# Designing an antibody Fv against a Phyllobacterium DUF982 domain-containing protein

Target, the DUF982 domain-containing protein (residues unprefixed): MRDLPFPYVTIETEQLGGTRNISSVEEAADFLEMYWPIKKGEKFVEAKQACIEALEGKIMCTAARSAFIEAAKEADIYVAEKRL

Starting Fv (heavy chain H: and light chain L:, each numbered sequentially): VH: QVQLVQSGAEVKKPGASVKVSCKASGYTSPLYIIHWVRQAPGQGLEWMGTILPLRGPTNYAQKFQGRVSMTRDTSTSTVYMELSSLRYEDTAVYYCARQDSFIYDGGKLILKEAIAYWGQGTLVTVSS VL: QSVLTQPASVSGSPGQSITISCTGTSSDVEGIDYISWYQQHPGKAPKLMIYEVSNRPSGVSSRFSGSKSGNTASLTISGLQAEDEADYYCFSILSNSRYVFGGGTKLTVL

Predicted starting complex, target first:
């Protein structure tokens, strides 16, 4: 696998009973682009930018993960994370 | 500049399939969405679906579920749209179109959510 | 599926201002914040004129502006010119992460 991996972050994908583990920058980026519930907000923008910077090799995968977690909390879809 | 170059016009019989290609060049951002949009003669624009070329997830308009398949080939920067079980009403110009999370504007990277780049269109004619 | 409703046609004289509306259903209100507008001349691919309601990309005339009120987004063209004669489409994301175009508006410059 050539993805940029990180310890998983669990988010809610459906209103009841649905969750998904996101474990790479590429998965986070896809989710932000295609499945994000509210495509606005400071943390949402920061997460998209961090994913791009990580894909370009400018920041660490874990920095993009941290930004993704904050965006998930902002969007009220954060559930849990695997401890570093 | 990003350019999207599509495959050439096609003539198909009812019941056949068509596969249209869309090759990207001049890339500036790793995060983008490819939309497929069609336009029947004299009609408006109709959204068919999206593909995210990075990992390949797709999302299709309900009207096309079961008949459309969107795929990608990352080695050639190409996405494909295949429409099966063609009918006369599928005669249309088919566009690929690119939505970036960021664009360059005045030499700076600016966050935006909009379709900025369109392919030239591919005419698909379904006739007997 | 939700519909973005546009008038079929609008017209104006050179130098005047015109407005094209794009109205969504109440279930699609979230999508109205993401409205973009596309201009299409005959035989050509669409061109982005306005994104995220009111932002104008580089290279698009300041005569084009966008706004919203309630469930309605509006494209306003001031100082109308002959080359503005085209079809105009609004476009947005829906609550199910699918996208939709409005039906299109033919602008005629008299």
């Amino acid at each position: 696998m050539r993805d940029l991996p990180f310890p998983y972050v669990t988010i809610e994908t459906e209103q009841l009973g649905g969750t998904r583990n996101i474990s790479s920058v590429e998965e986070a980026a896809d989710f932000l682009e295609m499945y994000w519930p509210i495509k606005k907000g400071e943390k949402f923008v920061e997460a998209k930018q961090a994913c791009i910077e990580a894909l370009e090799g400018k920041i660490m995968c874990t920095a993009a993960r941290s930004a993704f977690i904050e965006a998930a909390k902002e969007a009220d879809i954060y559930v849990a994370e695997k401890r570093l | 500049q990003v350019q999207l170059v599509q495959s050439g016009a096609e003539v198909k019989k009812p019941g056949a399939s068509v596969k249209v290609s869309c090759k990207a060049s001049g890339y500036t951002s790793p995060l983008y969405i490819i939309h497929w949009v069609r336009q029947a003669p004299g009609q408006g624009l109709e959204w068919m679906g999206t593909i995210l070329p990075l990992r390949g997830p797709t999302n299709y308009a309900q009207k096309f579920q079961g008949r459309v398949s969107m795929t990608r080939d990352t080695s050639t920067s190409t996405v494909y749209m295949e429409l099966s079980s063609l009918r006369y009403e599928d005669t249309a110009v088919y566009y690929c179109a690119r939505q970036d999370s960021f664009i360059y504007d005045g030499g700076k990277l600016i966050l935006k959510e909009a379709i900025a780049y369109w392919g030239q269109g591919t005419l698909v004619t379904v006739s007997s | 599926q939700s519909v973005l409703t546009q008038p079929a046609s609008v017209s104006g004289s050179p130098g005047q201002s015109i407005t094209i509306s794009c109205t969504g259903t109440s279930s699609d209100v979230e999508g109205i914040d993401y409205i973009s507008w596309y201009q299409q001349h005959p035989g050509k691919a669409p061109k982005l004129m306005i994104y995220e309601v009111s932002n104008r990309p580089s290279g698009v005339s300041s005569r084009f502006s966008g706004s919203k009120s309630g469930n309605t987004a509006s494209l306003t063209i001031s100082g109308l010119q002959a080359e503005d004669e085209a079809d105009y489409y609004c476009f947005s994301i829906l609550s199910n992460s699918r996208y939709v175009f409005g039906g299109g508006t033919k602008l005629t410059v008299l």

All structures and binding changes here were computed by a predictive model, not measured.

## CDR-H2 and CDR-L3

The first mutant combined H:R55P and H:T58I in CDR-H2. H:R55 had formed a salt bridge with D3 and lain against E26, E27 and D30, while H:T58 had only grazed M34. The model expected binding to fall sharply, so the starting design remained the reference. The mutant could not be placed reliably on the target. Losing a positive charge beside an acidic patch was a plausible cause, as was proline's constraint on the backbone, but neither mutation was tested alone.

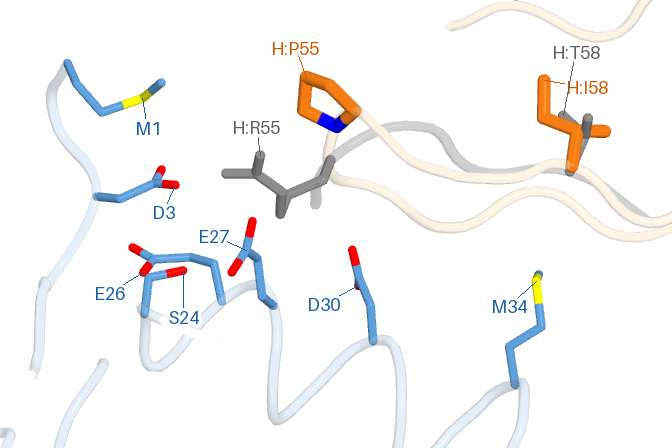
H:R55P and H:T58I laid onto the earlier pose near D3, E26, E27, D30 and M34, with old side chains gray, new ones orange and target residues blue. In every panel, a dashed line is a polar contact in that particular model; a bond that most other predictions lack is treated as absent in the text.

L:Y99E replaced a CDR-L3 tyrosine that had made only glancing contact with K39. This mutant was predicted to be a far weaker binder than the reference and was dropped. It too had no dependable pose. Although glutamate might seem a natural partner for lysine, the ring may have been needed to support the neighboring loops; its slight target contact did not explain the loss.

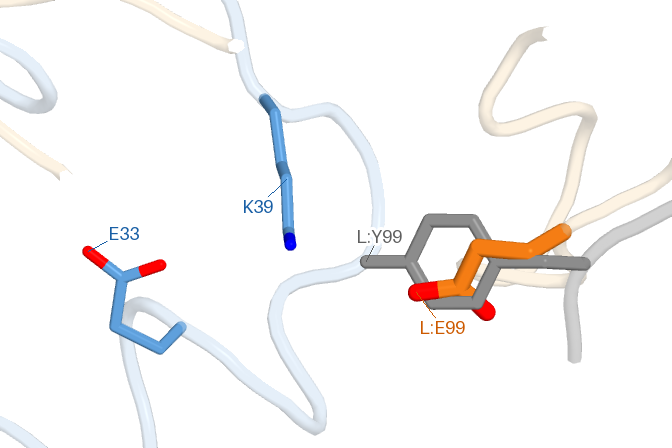
L:Y99E with target E33 and K39.

Next came H:P57T with H:I110T. H:P57 in CDR-H2 had rested on D30 and M34, whereas H:I110 in CDR-H3 had no consistent target contact. The pair made for a better predicted binder and became the reference. H:T57 hydrogen-bonded to D30 and lay against M34 and Y35, while H:T110 still had no partner. Elsewhere, H:F102 gained contact with V45 and H:L109 with Q49. Threonine's hydroxyl, a donor that proline lacks, offered a likely explanation, though H:I110T could have helped by shifting CDR-H3.

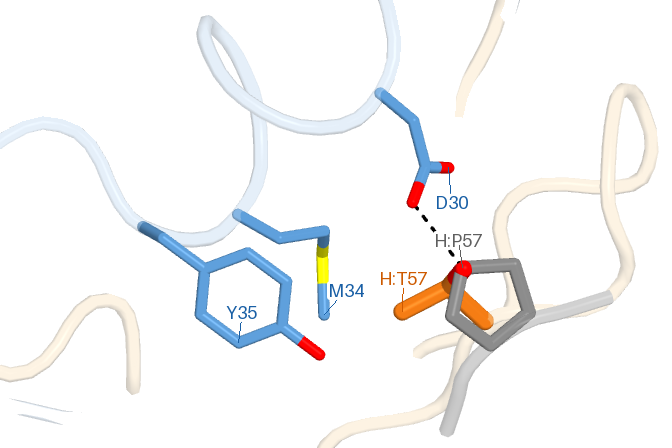
H:P57T with target D30, M34 and Y35.

## CDR-H1 and the edges of the site

H:P30H and H:L54R were tried together. H:P30 in CDR-H1 had touched I52, L55 and E56, and H:L54 in CDR-H2 had touched E26 and L55. Modelled binding deteriorated, and neither mutation was kept. H:R54 formed a salt bridge with E26, as did L:E30 with K40, but H:H30 made no lasting contact. H:L31 also lost A29 and E33, and H:L52 lost E33. The new charge pairs apparently could not repay the lost packing.

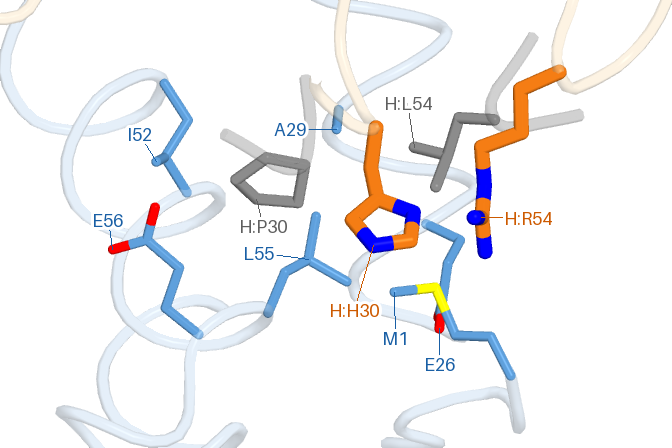
H:P30H and H:L54R with target E26, I52, L55 and E56.

H:S29D added a charge at a CDR-H1 position that had not steadily engaged the target. In the model, the mutant appeared to bind about as tightly as the reference, which was retained. H:D29 just brushed I52, and contacts shifted elsewhere, including loss of a salt bridge between H:R55 and E27. The position was probably too peripheral to matter much.

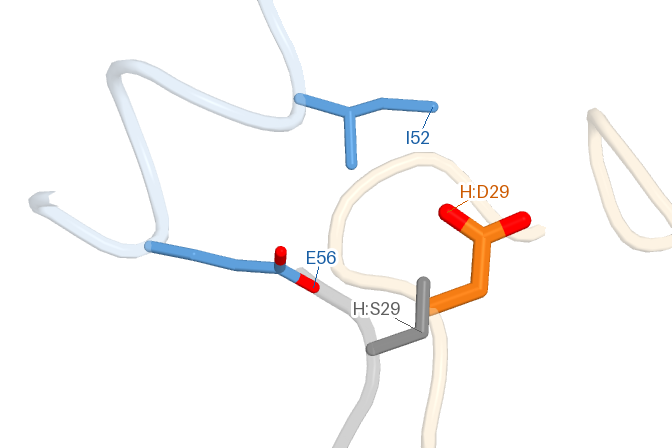
H:S29D with target I52 and E56.

L:D33E lengthened a CDR-L1 side chain that had scarcely reached K40. Predicted affinity held roughly steady, and the aspartate stayed. L:E33 did form a salt bridge with K40, but exposed charge pairs compete with water, which may explain why it brought no clear gain.

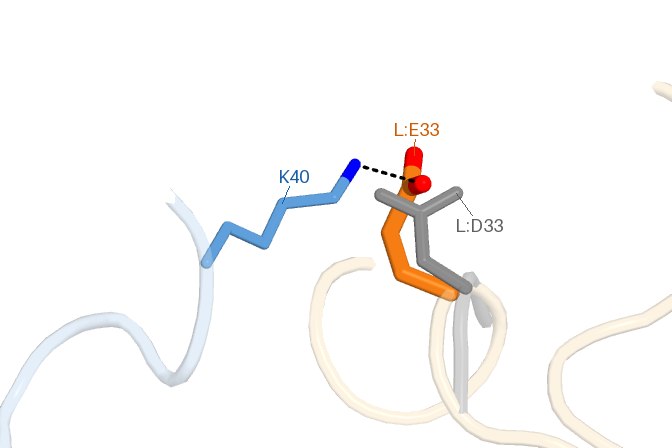
L:D33E beside target K40, with the old binder laid onto the new pose.

## CDR-H3 along the helices

H:Y104F removed the hydroxyl from a tyrosine that had skimmed E56 and K58. The model expected binding to hold, and the reference was unchanged. H:F104 had no persistent target contact, suggesting that the tyrosine's light touches had contributed little.

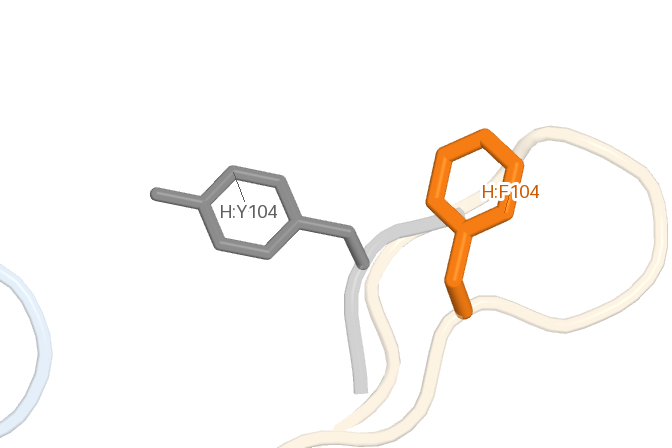
H:Y104F, with the old binder laid onto the new pose and no target residue close enough to draw.

H:L111I moved the branch point of a side chain that had leaned on K48. The mutant was computed to be about as effective a binder as the reference and was not adopted. H:I111 lay against V45 instead, and H:E113 was no longer close to the like-charged E33. One nonpolar contact seemed to substitute for another, with no evident benefit from separating the acids.

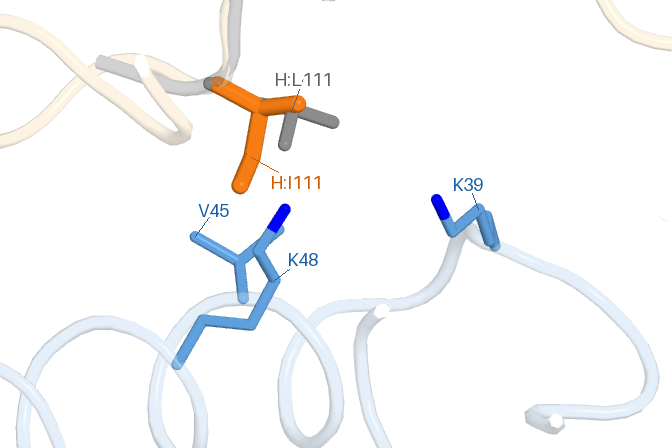
H:L111I with target K39, V45 and K48.

H:S101Y and H:Y104W enlarged two CDR-H3 residues. H:S101 had hydrogen-bonded to E33 and K48, while H:Y104 had sat at the fringe by E56 and K58. Together they made for a worse predicted binder and were discarded. H:Y101 pressed against E33 and K48 without those hydrogen bonds, and H:W104 found no stable partner. H:P30 lost I52, and H:R55 lost its salt bridge to E27. A ring in place of the small serine may have crowded the interface, though the tryptophan could have shared the blame.

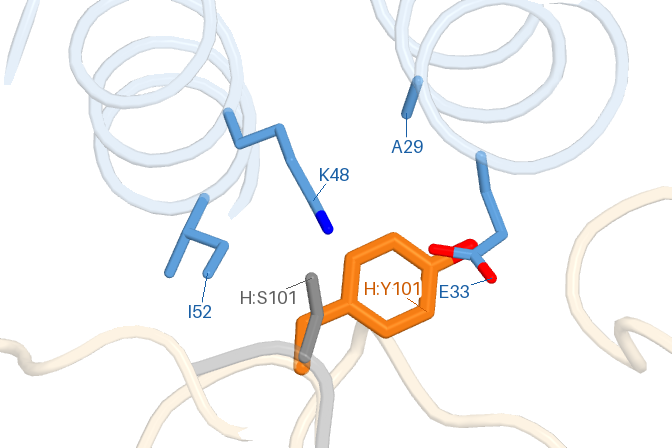
H:S101Y with target A29, E33, K48 and I52.

## The surface around target D30 and M34

H:T57Y replaced the threonine that had hydrogen-bonded to D30 and touched M34 and Y35. Predicted binding declined against the reference, so threonine stayed. H:Y57 merely rested on D30, without the hydrogen bond or the other contacts. Tyrosine probably held its hydroxyl too far from the backbone to serve the same purpose.

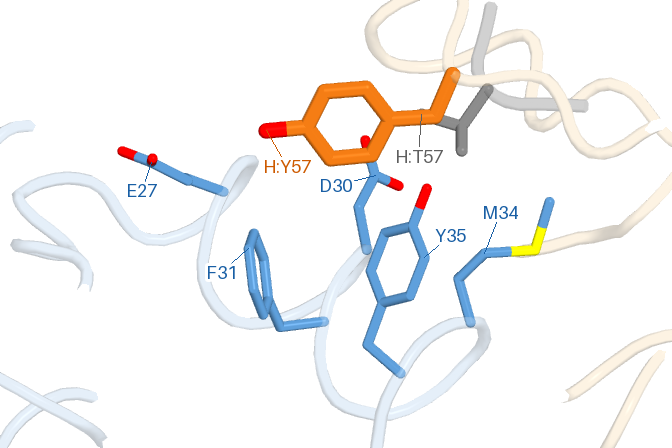
H:T57Y with target E27, D30, F31, M34 and Y35.

H:T57P restored the original proline at that same D30, M34 and Y35 site, while H:Y104K replaced the tyrosine near E56 and K58. This mutant appeared to bind less tightly in the model and was set aside. H:P57 touched only D30, H:K104 made no regular contact, and H:P30, H:L31 and H:R55 lost interactions. The result was consistent with a preference for threonine at H:57, although the lysine's effect was not separated.

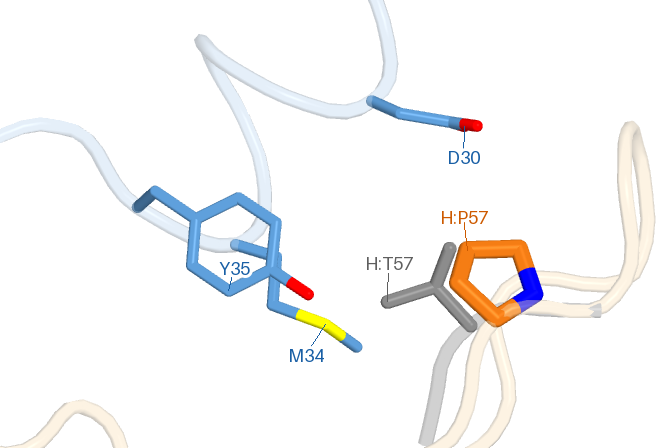
H:T57P with target D30, M34 and Y35.

H:L52F put an aromatic ring in CDR-H2 where leucine had covered D30, E33 and M34. Predicted affinity went up, and the mutant became the reference. H:F52 kept those partners and also reached A29, while H:L31 gained K48 and H:L111 gained F44. The broader, flat side chain likely covered this face of the helix more fully.

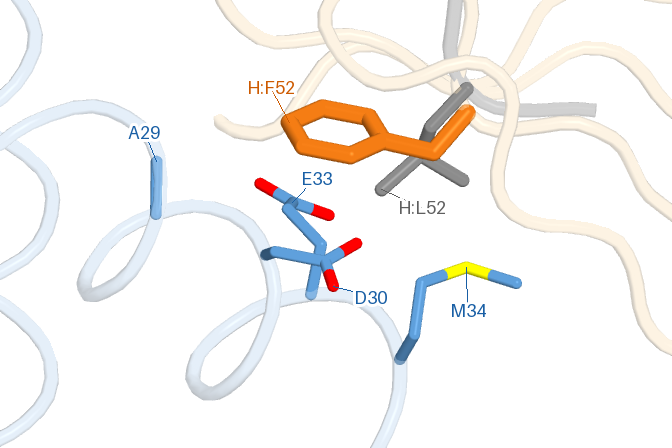
H:L52F with target A29, D30, E33 and M34.

H:I33L reshaped a CDR-H1 residue in marginal contact with E33 and M34. The model expected binding to rise, and the mutation was carried into the reference. H:L33 touched the same residues just as lightly, so the contacts did not explain the gain.

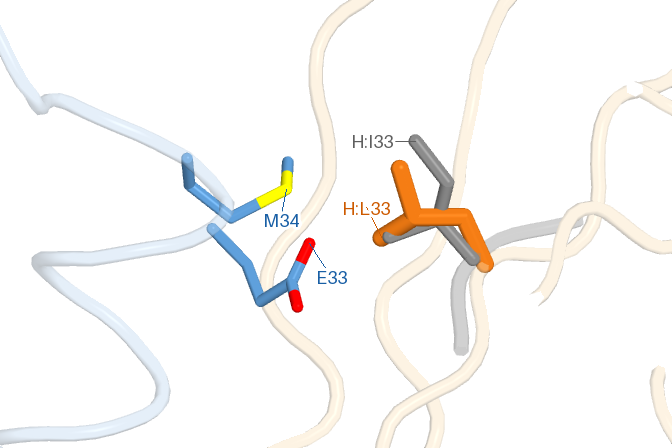
H:I33L with target E33 and M34.

## Around target E33 and K48

H:S101T added a methyl group to the serine that had hydrogen-bonded to E33 and K48. The mutant was predicted to bind about as well as the reference, which stood. H:T101 lost both bonds and only grazed E33. H:P30 and H:L31 lost contacts, while H:Y104, H:L109 and H:L111 gained them with E56, I52 and Q49, respectively. The hydrogen bonds thus seemed dispensable, perhaps because CDR-H3 packing compensated.

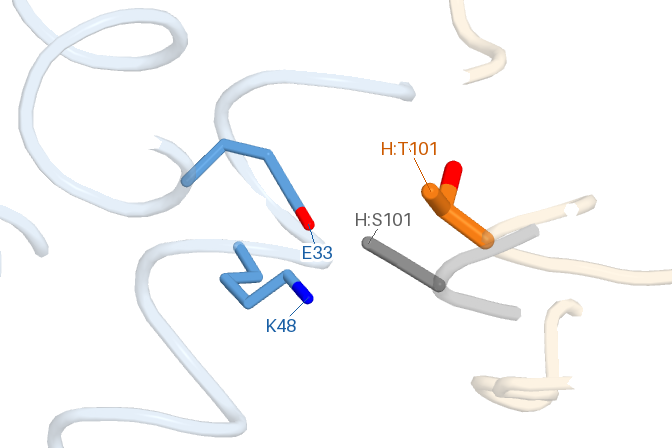
H:S101T with target E33 and K48.

H:F102L trimmed a CDR-H3 side chain that had spanned V45, K48 and I52. It made for an essentially unchanged binder in the prediction, and phenylalanine was retained. H:L102 settled against K48 and Q49, and H:S101 added packing against K48. A nonpolar side chain apparently sufficed here without a ring.

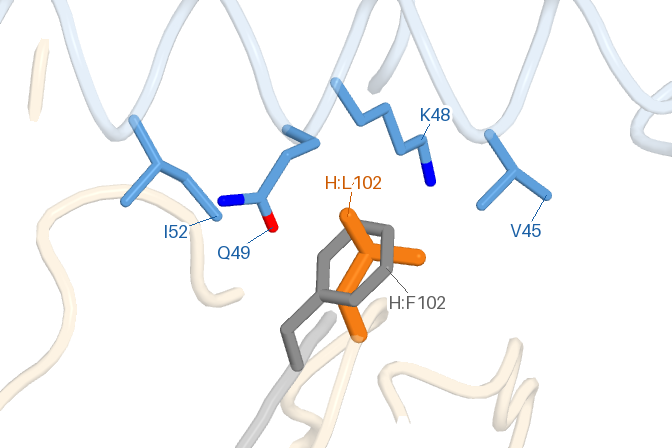
H:F102L with target V45, K48, Q49 and I52.

H:F52W enlarged the ring that had lain across A29, D30, E33 and M34. Computed affinity went down steeply, and the mutant was rejected. H:W52 lost E33 but kept the others; H:P30 came away from I52 and L55, and H:L31 from K48. Those CDR-H1 losses had been tolerated with H:S101T, so they were not a sufficient explanation. More likely, the indole was too bulky for a site that suited phenylalanine.

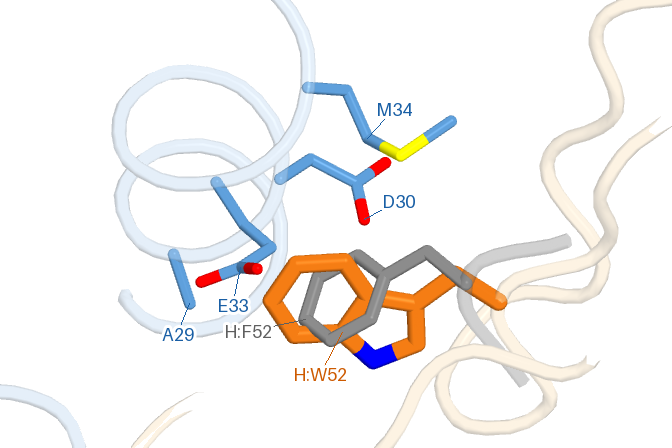
H:F52W with target A29, D30, E33 and M34.

## The whole interface

The best design carried H:I33L, H:L52F, H:P57T and H:I110T, and was predicted to bind far better than the starting Fv, with a confidently modelled interface.

Its sequence: VH: QVQLVQSGAEVKKPGASVKVSCKASGYTSPLYLIHWVRQAPGQGLEWMGTIFPLRGTTNYAQKFQGRVSMTRDTSTSTVYMELSSLRYEDTAVYYCARQDSFIYDGGKLTLKEAIAYWGQGTLVTVSS VL: QSVLTQPASVSGSPGQSITISCTGTSSDVEGIDYISWYQQHPGKAPKLMIYEVSNRPSGVSSRFSGSKSGNTASLTISGLQAEDEADYYCFSILSNSRYVFGGGTKLTVL

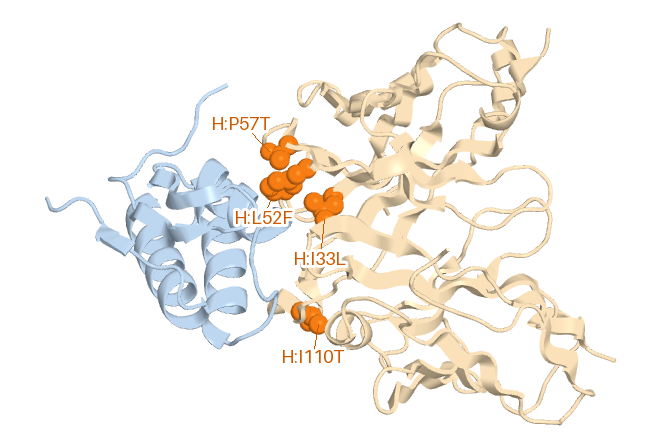
The final complex, with the target pale blue, the binder pale orange and side chains that differ from the start as orange spheres.

The predictions favored a close fit to the target helix bearing D30, E33 and M34: phenylalanine at H:52, a short hydrogen-bonding threonine at H:57, and leucine over isoleucine at H:33. In the best design, H:R55 paired with D3 and E27, while nonpolar H:P30, H:L31, H:F102 and H:L111 covered the helix from V45 to L55. Conservative nonpolar swaps were tolerated at H:102 and H:111, and either serine or threonine served at H:101. The light chain met the K39 and K40 loop through L:D33, L:Y34 and L:I93.

The predictions disfavored tryptophan at H:52, tyrosine at H:57 and glutamate at L:99. Paired mutations also argued, less directly, against replacing H:R55 or H:P30 and against a large ring at H:101. Mutants that added salt bridges at the edges brought no predicted gain, so side-chain size and shape appeared to offer more than additional charge.